Scientist: How does a small binder grip a surface crowded with arginines, with only modest hydrophobic patches and a loop alongside? That is the problem at this site on Mini-ribonuclease 3 from Bacillota.

The target sequence is: MVERIVNQQEKAYRLPPLTLAYVGDAVWELAVRHYLVENGETQPRRLHRLAVERVRAKSQADRLRQIREELSDQEREVVRRGRNAKSNSIPRSASVADYRASTGIEALLGYLYLADQKERLNEILQLLLQVEETDKQ

The starting minibinder, 68 residues long, is: QNFKFTKPLIEFGELFVEMANKIVENKDSDEKVLAELKAFVEYMADTEEQEKFFEYLAKKFLEERAKQ

Backbone model:
């Protein structure tokens, strides 16, 4: 049991950062849709529109900045690896910083999911969903 | 300016160059360039040394841009 859990975490940690981000994109999308439904949103077109807005790169970058101090050293390293992974496909309209921050968050979510760290994943998702869009005044 | 070029500092510099190349390719306005630089240091720099390296790189980038 313990050996299987440790092996699963080591396997997930060694995956390429963009592979982790690929999984994390789906994890985040599901979490956002789940959150919206829980808060009473039942119209599919409205749900889709609101979910798309929440997954935009700029919003994720702001969320990461605000939760960064809550991350362990290993979690920060996963974020850094995802953020810094080489990519030739950054959209022309996206800022580099916002895209890379989004990819870093997605890599963390993918890692926690594949490593079966369910409680920690839910903690991080809760923090990301509750971060205010407007922060300092 | 005395930088210790460790792997993290080199990787940071490569990411800055990626951003700079995109700015040139997209022909971004002066206003957008400043916003991109501010966002970059805010979200990409993990250490004080990386922030100082950013200041150096940004200064050199803007000086070269102004020559055009």
């Amino acid at each position: 049991m313990v050996e299987r859990i440790v092996n699963q975490q080591e396997k997930a940690y060694r995956l390429p950062p963009l592979t982790l981000a690929y999984v994390g994109d789906a994890v985040w999308e599901l979490a956002v849709r789940h959150y919206l439904v829980e808060n009473g949103e039942t119209q599919p077109r409205r749900l889709h529109r609101l979910a798309v807005e929440r997954v935009r790169a700029k919003s994720q970058a702001d969320r990461l900045r605000q939760i960064r101090e809550e991350l362990s050293d290993q979690e920060r390293e996963v974020v850094r690896r995802g953020r810094n992974a080489k990519s030739n496909s950054i959209p022309r309209s996206a800022s580099v910083a916002d895209y890379r921050a989004s990819t870093g968050i997605e890599a963390l979510l993918g890692y926690l999911y594949l490593a079966d760290q369910k409680e920690r994943l839910n903690e991080i998702l809760q923090l990301l969903l509750q971060v205010e869009e407007t922060d300092k005044q | 300016q005395n930088f210790k070029f460790t792997k993290p500092l080199i990787e940071f510099g490569e990411l800055f160059v990626e951003m700079a190349n995109k700015i040139v390719e997209n022909k971004d306005s002066d206003e957008k360039v400043l916003a991109e630089l501010k966002a970059f240091v805010e979200y990409m720099a993990d250490t004080e040394e990386q922030e100082k390296f950013f200041e150096y790189l940004a200064k050199k980038f803007l000086e070269e841009r102004a020559k055009q």

Colleague: The structures and shifts in binding we discuss are all computed, with nothing measured. Each design is compared with its parent, the best design up to that point.

Scientist: True or false: D28W, in a binder loop, costs predicted binding. The start has no reliable placement on the target, so the aspartate's contacts are unknown.

Colleague: True, it ranks worse. The variant cannot be placed reliably either, so contacts offer no explanation.

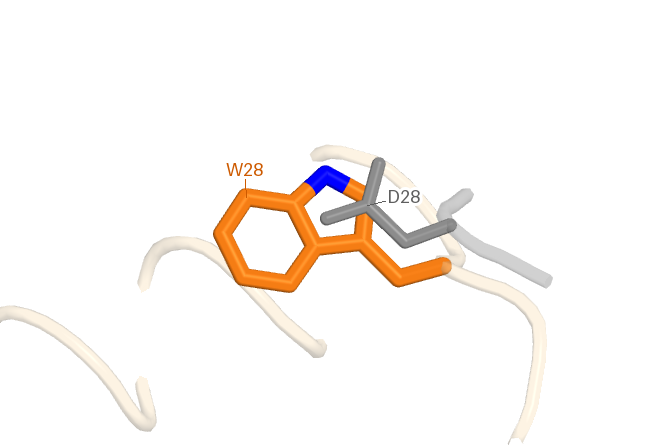
Binder change D28W, old side chain gray and new orange; target residues, blue in close-ups, are too distant to appear here. Each close-up shows one of several predicted models, with close polar atoms joined by dashes; the description keeps to bonds found in a majority of the models.

Scientist: E14Y and K22E change the binder's first helix, where the old contacts are also unknown. I claim better predicted binding. Do you agree?

Colleague: I disagree; it ranks worse. Its docking remains uncertain, and neither change can be blamed alone.

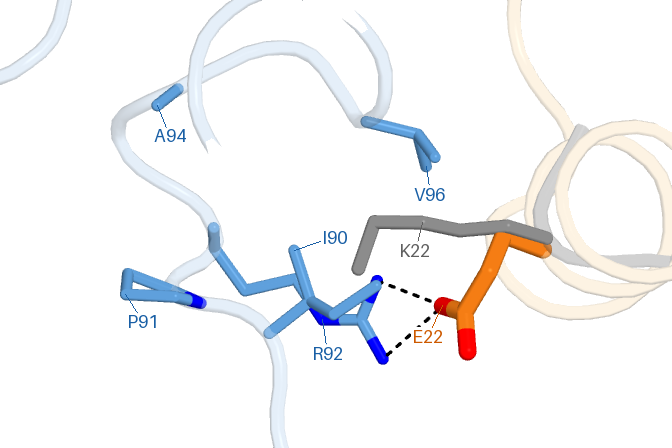
K22E with target I90, P91, R92, A94 and V96.

Scientist: Is L15P with K22I, in that same helix, worth synthesizing for tighter binding?

Colleague: No, it is predicted to bind worse, again without a clear placement. Proline may disrupt the helix, but its effect is not isolated.

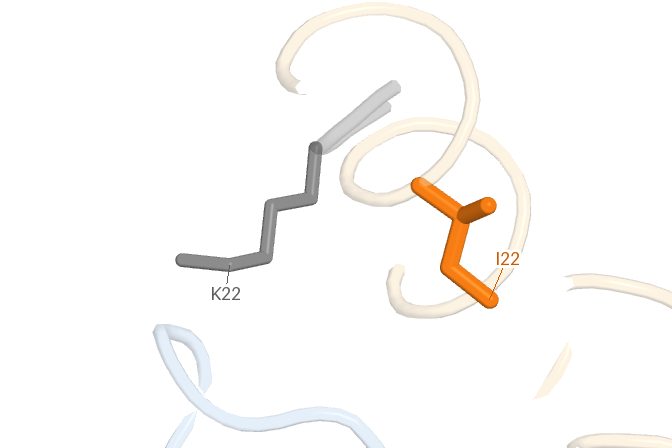
K22I, with the old binder laid onto the new pose and no target residue near enough to draw.

Scientist: True or false: K22H alone, replacing that lysine of unknown contacts, loses predicted binding.

Colleague: False; it gains, and becomes the parent. The binder now has a defined position, with H22 hydrogen-bonding to the backbone of target A94 and resting against V96. A compact ring that can do both probably suits this spot better than a flexible lysine.

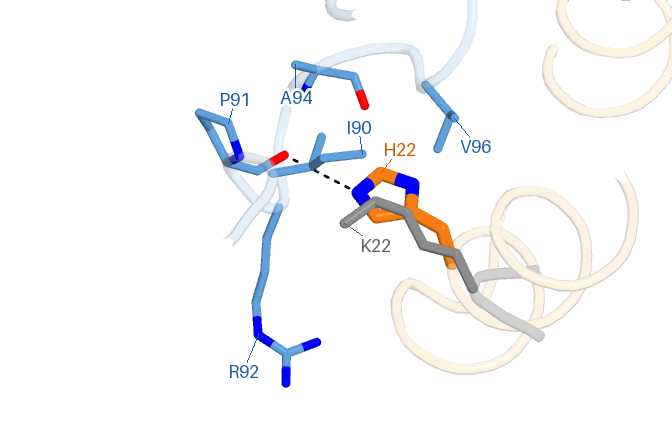
K22H with target I90, P91, R92, A94 and V96.

Scientist: E18W replaces a first-helix glutamate that forms a salt bridge with target R100. My claim is that modelled binding improves.

Colleague: I disagree; it worsens, and the placement becomes uncertain. Tryptophan cannot balance the arginine's charge, which may be why.

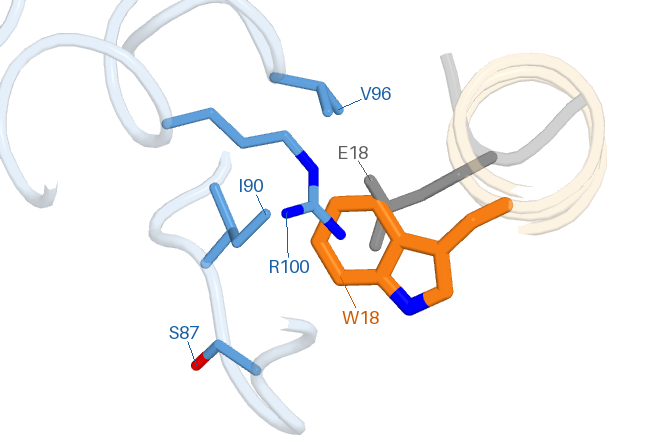
E18W with target S87, I90, V96 and R100.

Scientist: In the binder's second helix, E36 lies against target S95. Is E36T worth making for tighter binding?

Colleague: No, predicted binding is far worse, with no dependable docking. The short, branched threonine may fail to reach the target loop, and it is less suited to a helix.

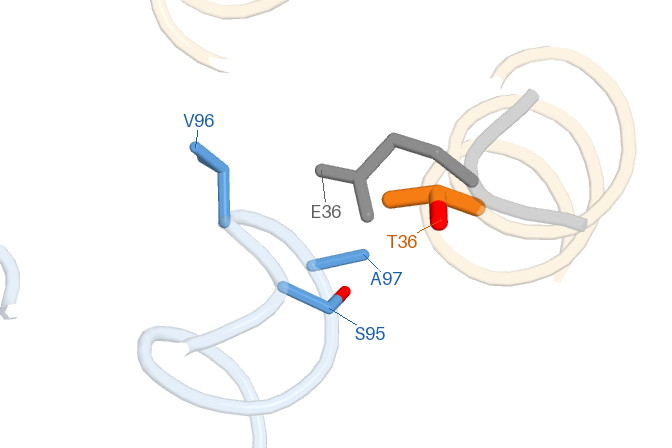
E36T laid onto the parent's pose, with target S95, V96 and A97.

Scientist: Take A35E with M44L, both in the second helix. A35 has no lasting contact, while M44 leans on target R83 and R100. True or false: predicted binding drops.

Colleague: True, and sharply. No trustworthy arrangement emerges. Leucine may fit poorly beside the arginines, though this pair cannot separate the two changes.

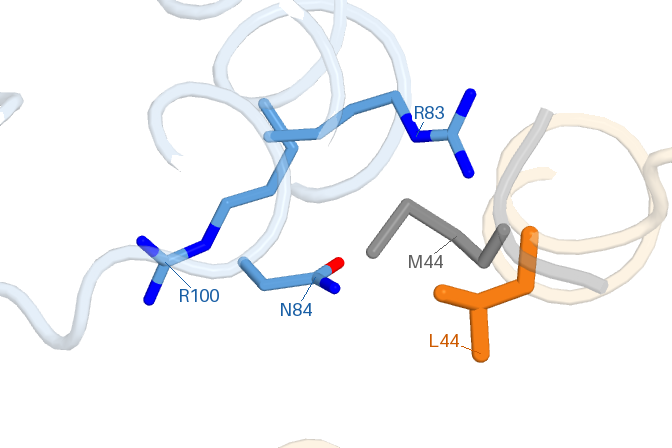
M44L with target R83, N84 and R100.

Scientist: Binder E11, in the first helix, touches and hydrogen-bonds to target N84. Agree or disagree: E11R is a better binder in the predictions.

Colleague: Disagree; it is about equal, so the parent stays. R11 hydrogen-bonds to the backbone of target N84 and A85 but sits near the positive R100. The bonds and the repulsion may cancel.

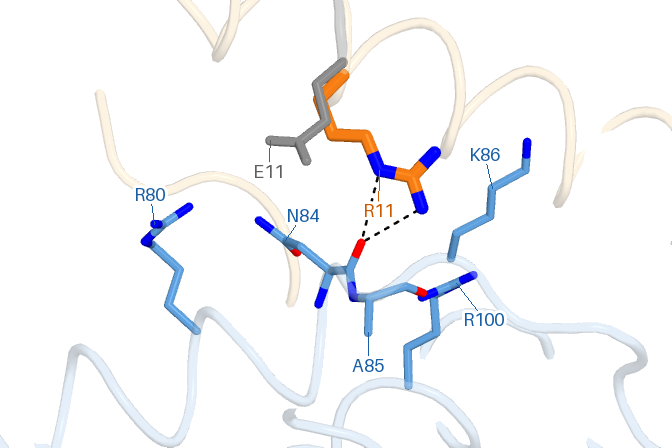
E11R with target R80, N84, A85, K86 and R100.

Scientist: Binder A39, in the second helix, grazes target A97 and D98, and the binder's loop residue D46 forms a salt bridge with target R83. Would A39L with D46S merit synthesis?

Colleague: No, it is expected to bind far worse, and its position is unresolved. Crowding by leucine, loss of the charge pair, or both could be responsible.

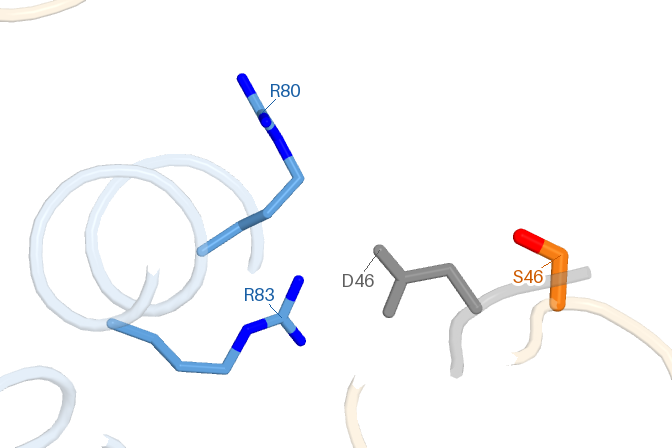
D46S laid onto the parent's pose, with target R80 and R83.

Scientist: L15M and E36M replace binder residues that rest against target R100 and S95, respectively. True or false: modelled binding suffers.

Colleague: True, by a large margin, and the docking becomes unreliable. Given E36T, I suspect the missing glutamate, although L15M may contribute.

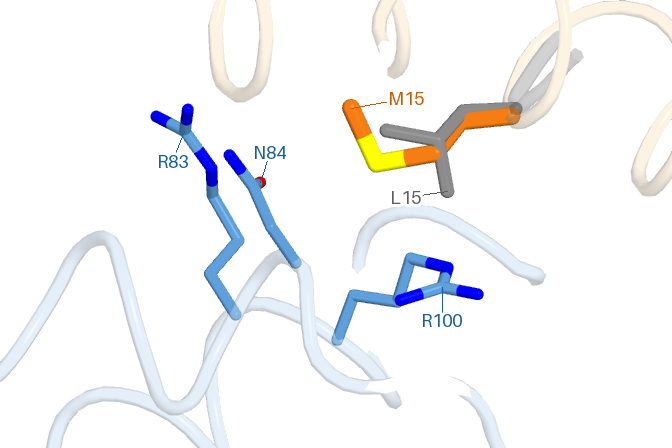
L15M with target R83, N84 and R100.

Scientist: Binder Y43, in the second helix, touches target A61, R65 and A101, and its backbone hydrogen-bonds to R83. I claim Y43N improves predicted binding.

Colleague: I agree, and it joins K22H in the parent. N43 keeps the R83 bond and A101 contact while adding hydrogen bonds to target R65 and D98. Elsewhere, binder F40 settles against target A97, though H22 loses its bond to target A94. A small neutral amide seems well matched to a space between opposite charges.

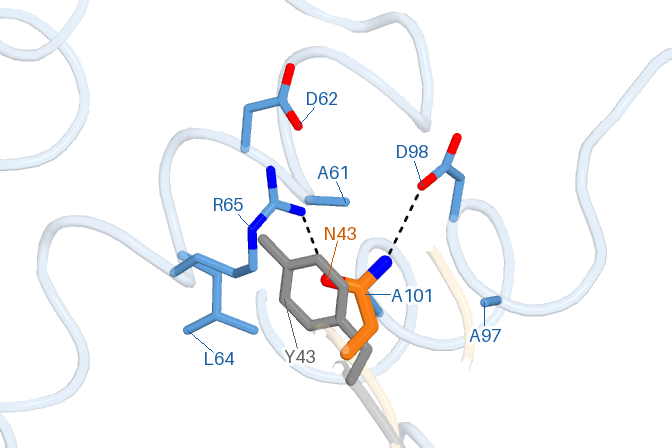
Y43N with target A61, R65, A97, D98 and A101 among its neighbours.

Scientist: D46Q replaces the aspartate paired with target R83. Is it worth making if I want a tighter binder?

Colleague: No, the prediction is far worse, with no credible placement. Glutamine is polar but neutral, so this single change suggests that the negative charge matters.

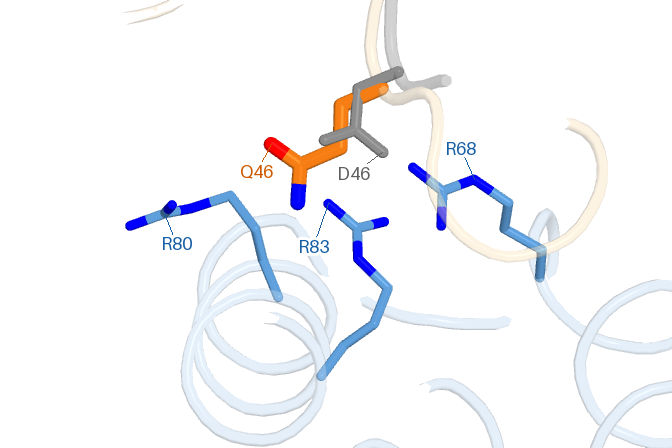
D46Q laid onto the parent's pose, with target R68, R80 and R83.

Scientist: Binder E42, in the second helix, lies along target R65 in a salt bridge, and M44 now touches target R83, A97 and R100. True or false: E42N with M44L weakens computed binding.

Colleague: True, greatly. N42 loses R65, its backbone bonding to target R68 instead, and L44 trades target R100 for A101. Binder F40 also loses target A97, and N43 its backbone bond to target R83. Either change could be unsettling this helix's fit.

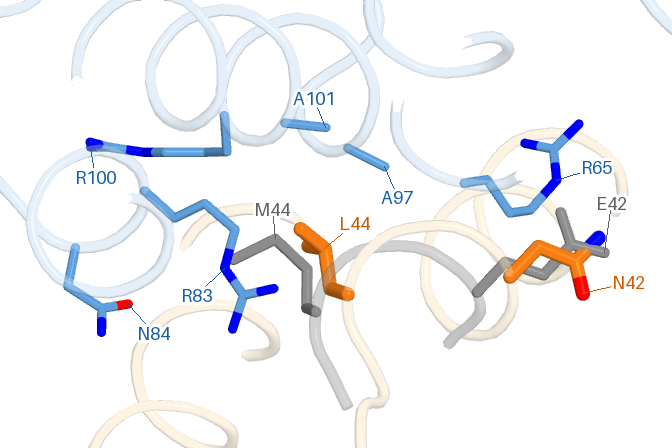
M44L and E42N with target R65, R83, N84, A97, R100 and A101.

Scientist: Now pair M44L with K4N, which replaces a binder loop lysine with no persistent contact. I claim this beats the parent in predicted binding.

Colleague: I disagree; it is far worse. N4 makes no lasting contact either. L44 keeps target R83 and A97 but misses R100, and binder E42 loses its salt bridge. M44L never appears alone, but its repeated poor showing suggests that methionine's longer, flexible chain fits better.

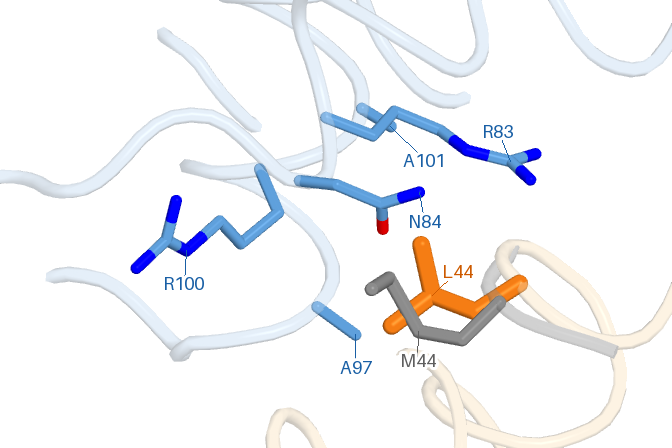
M44L with target R83, N84, A97, R100 and A101.

Scientist: Should I synthesize N43W for tighter binding? It replaces the asparagine bonded to target R65 and D98.

Colleague: No, expect far weaker binding. The variant has no well-defined position; the large indole probably crowds the site and cannot reproduce the amide's bonds.

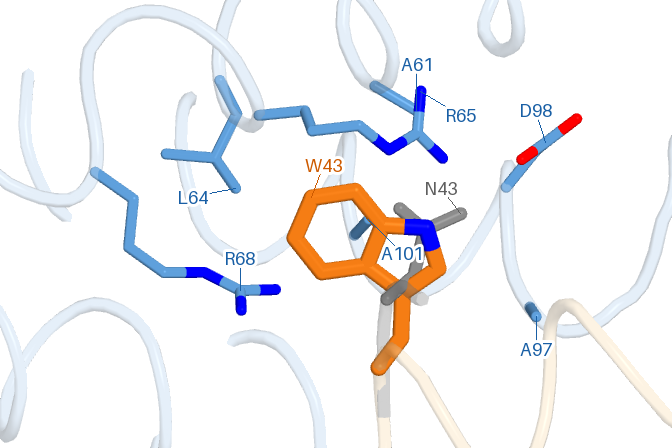
N43W with target A61, L64, R65, R68, A97, D98 and A101.

Scientist: Consider E25D with D28W. Binder E25, in the first helix, only brushes target R92, and D28 has no stable contact. True or false: the pair costs predicted binding.

Colleague: False; it gains greatly, and both changes enter the parent. W28 rests on target A94, while D25 has no lasting contact. Binder H22 gains contact with target I90 and hydrogen bonds to the backbone of R92 and A94. Tryptophan may help seat that loop. Yet D28W alone ranks worse in the starting design, so any benefit seems to depend on E25D or the earlier changes.

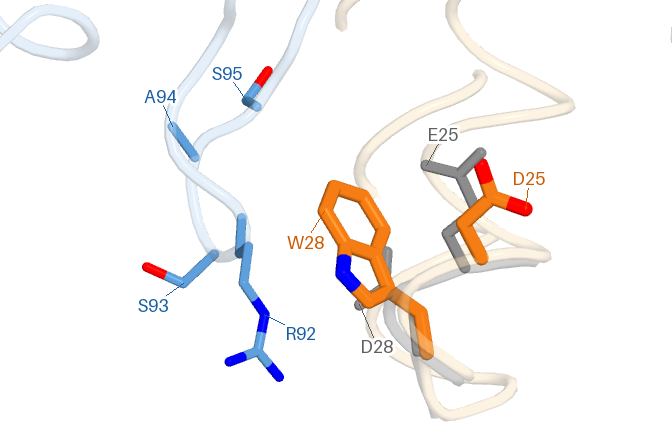
D28W and E25D with target R92, S93, A94 and S95.

Scientist: W28M with N43K replaces the ring on target A94 and the amide between target R65 and D98. Agree or disagree: modelled binding improves.

Colleague: Disagree; it is far worse. M28 holds no contact. K43 forms salt bridges with target D62 and D98 but approaches the positive K58. Binder H22 loses its contacts with target I90 and P91, and binder K32 its bond to target S93. A looser hold on the loop, plus repulsion, may outweigh the new bridges, though neither change is isolated.

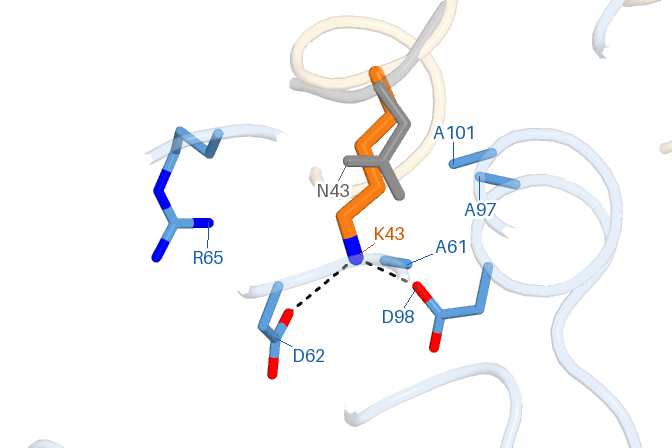
N43K with target A61, D62, R65, A97, D98 and A101.

Scientist: In this parent, E36 hydrogen-bonds to target S95 and the backbone of V96 and A97. Is E36S worth making for tighter binding?

Colleague: No, it is predicted to bind far worse. S36 only skims target S95, and the bonds from binder K32 to target S93 and from binder M44's backbone to target R83 disappear. Glutamate probably caps the exposed backbone amides where the target helix begins, beyond serine's reach.

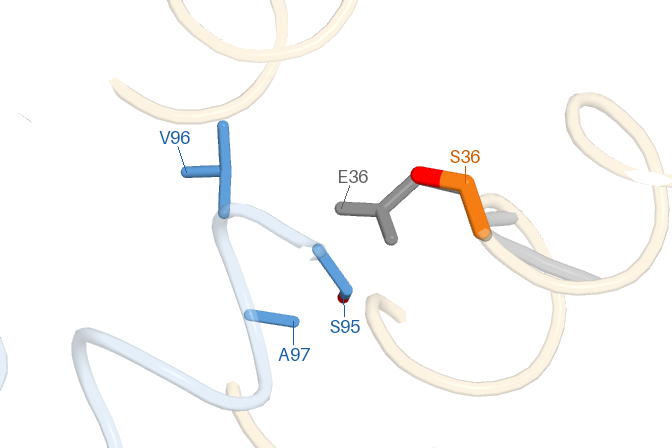
E36S with target S95, V96 and A97.

Scientist: Which design comes out best overall?

Colleague: The one carrying K22H, E25D, D28W and Y43N, which is predicted to bind far better than the start.

Its sequence is: QNFKFTKPLIEFGELFVEMANHIVDNKWSDEKVLAELKAFVENMADTEEQEKFFEYLAKKFLEERAKQ

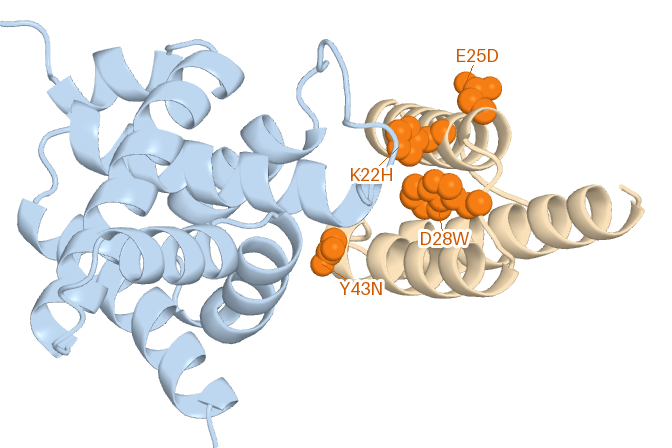
The whole final complex, target pale blue and binder pale orange, with side chains that differ from the start as orange spheres.

Scientist: So what does this target want from a binder?

Colleague: The predictions favor acidic side chains facing its arginines: binder E11, E18, E42 and D46 pair with target R80, R100, R65 and R83, respectively. Single changes support E18 and D46 most directly, while position 11 tolerates arginine.

Along the target loop and the start of the following helix, they favor histidine at binder position 22 and glutamate at 36, both bonding to backbone. Tryptophan at 28 adds contact there, though it is favored only in the design that also carries D25, H22 and N43. Further along the binder, they favor a small neutral amide at 43 and a flexible methionine at 44, with L15, M19 and F40 supplying other nonpolar contacts.

They argue against removing the charge at binder position 18 or 46, shortening the side chain at 36 and placing a bulky ring at 43. With less certainty, because those changes come in pairs, they also disfavor lysine at 43 and leucine at 44.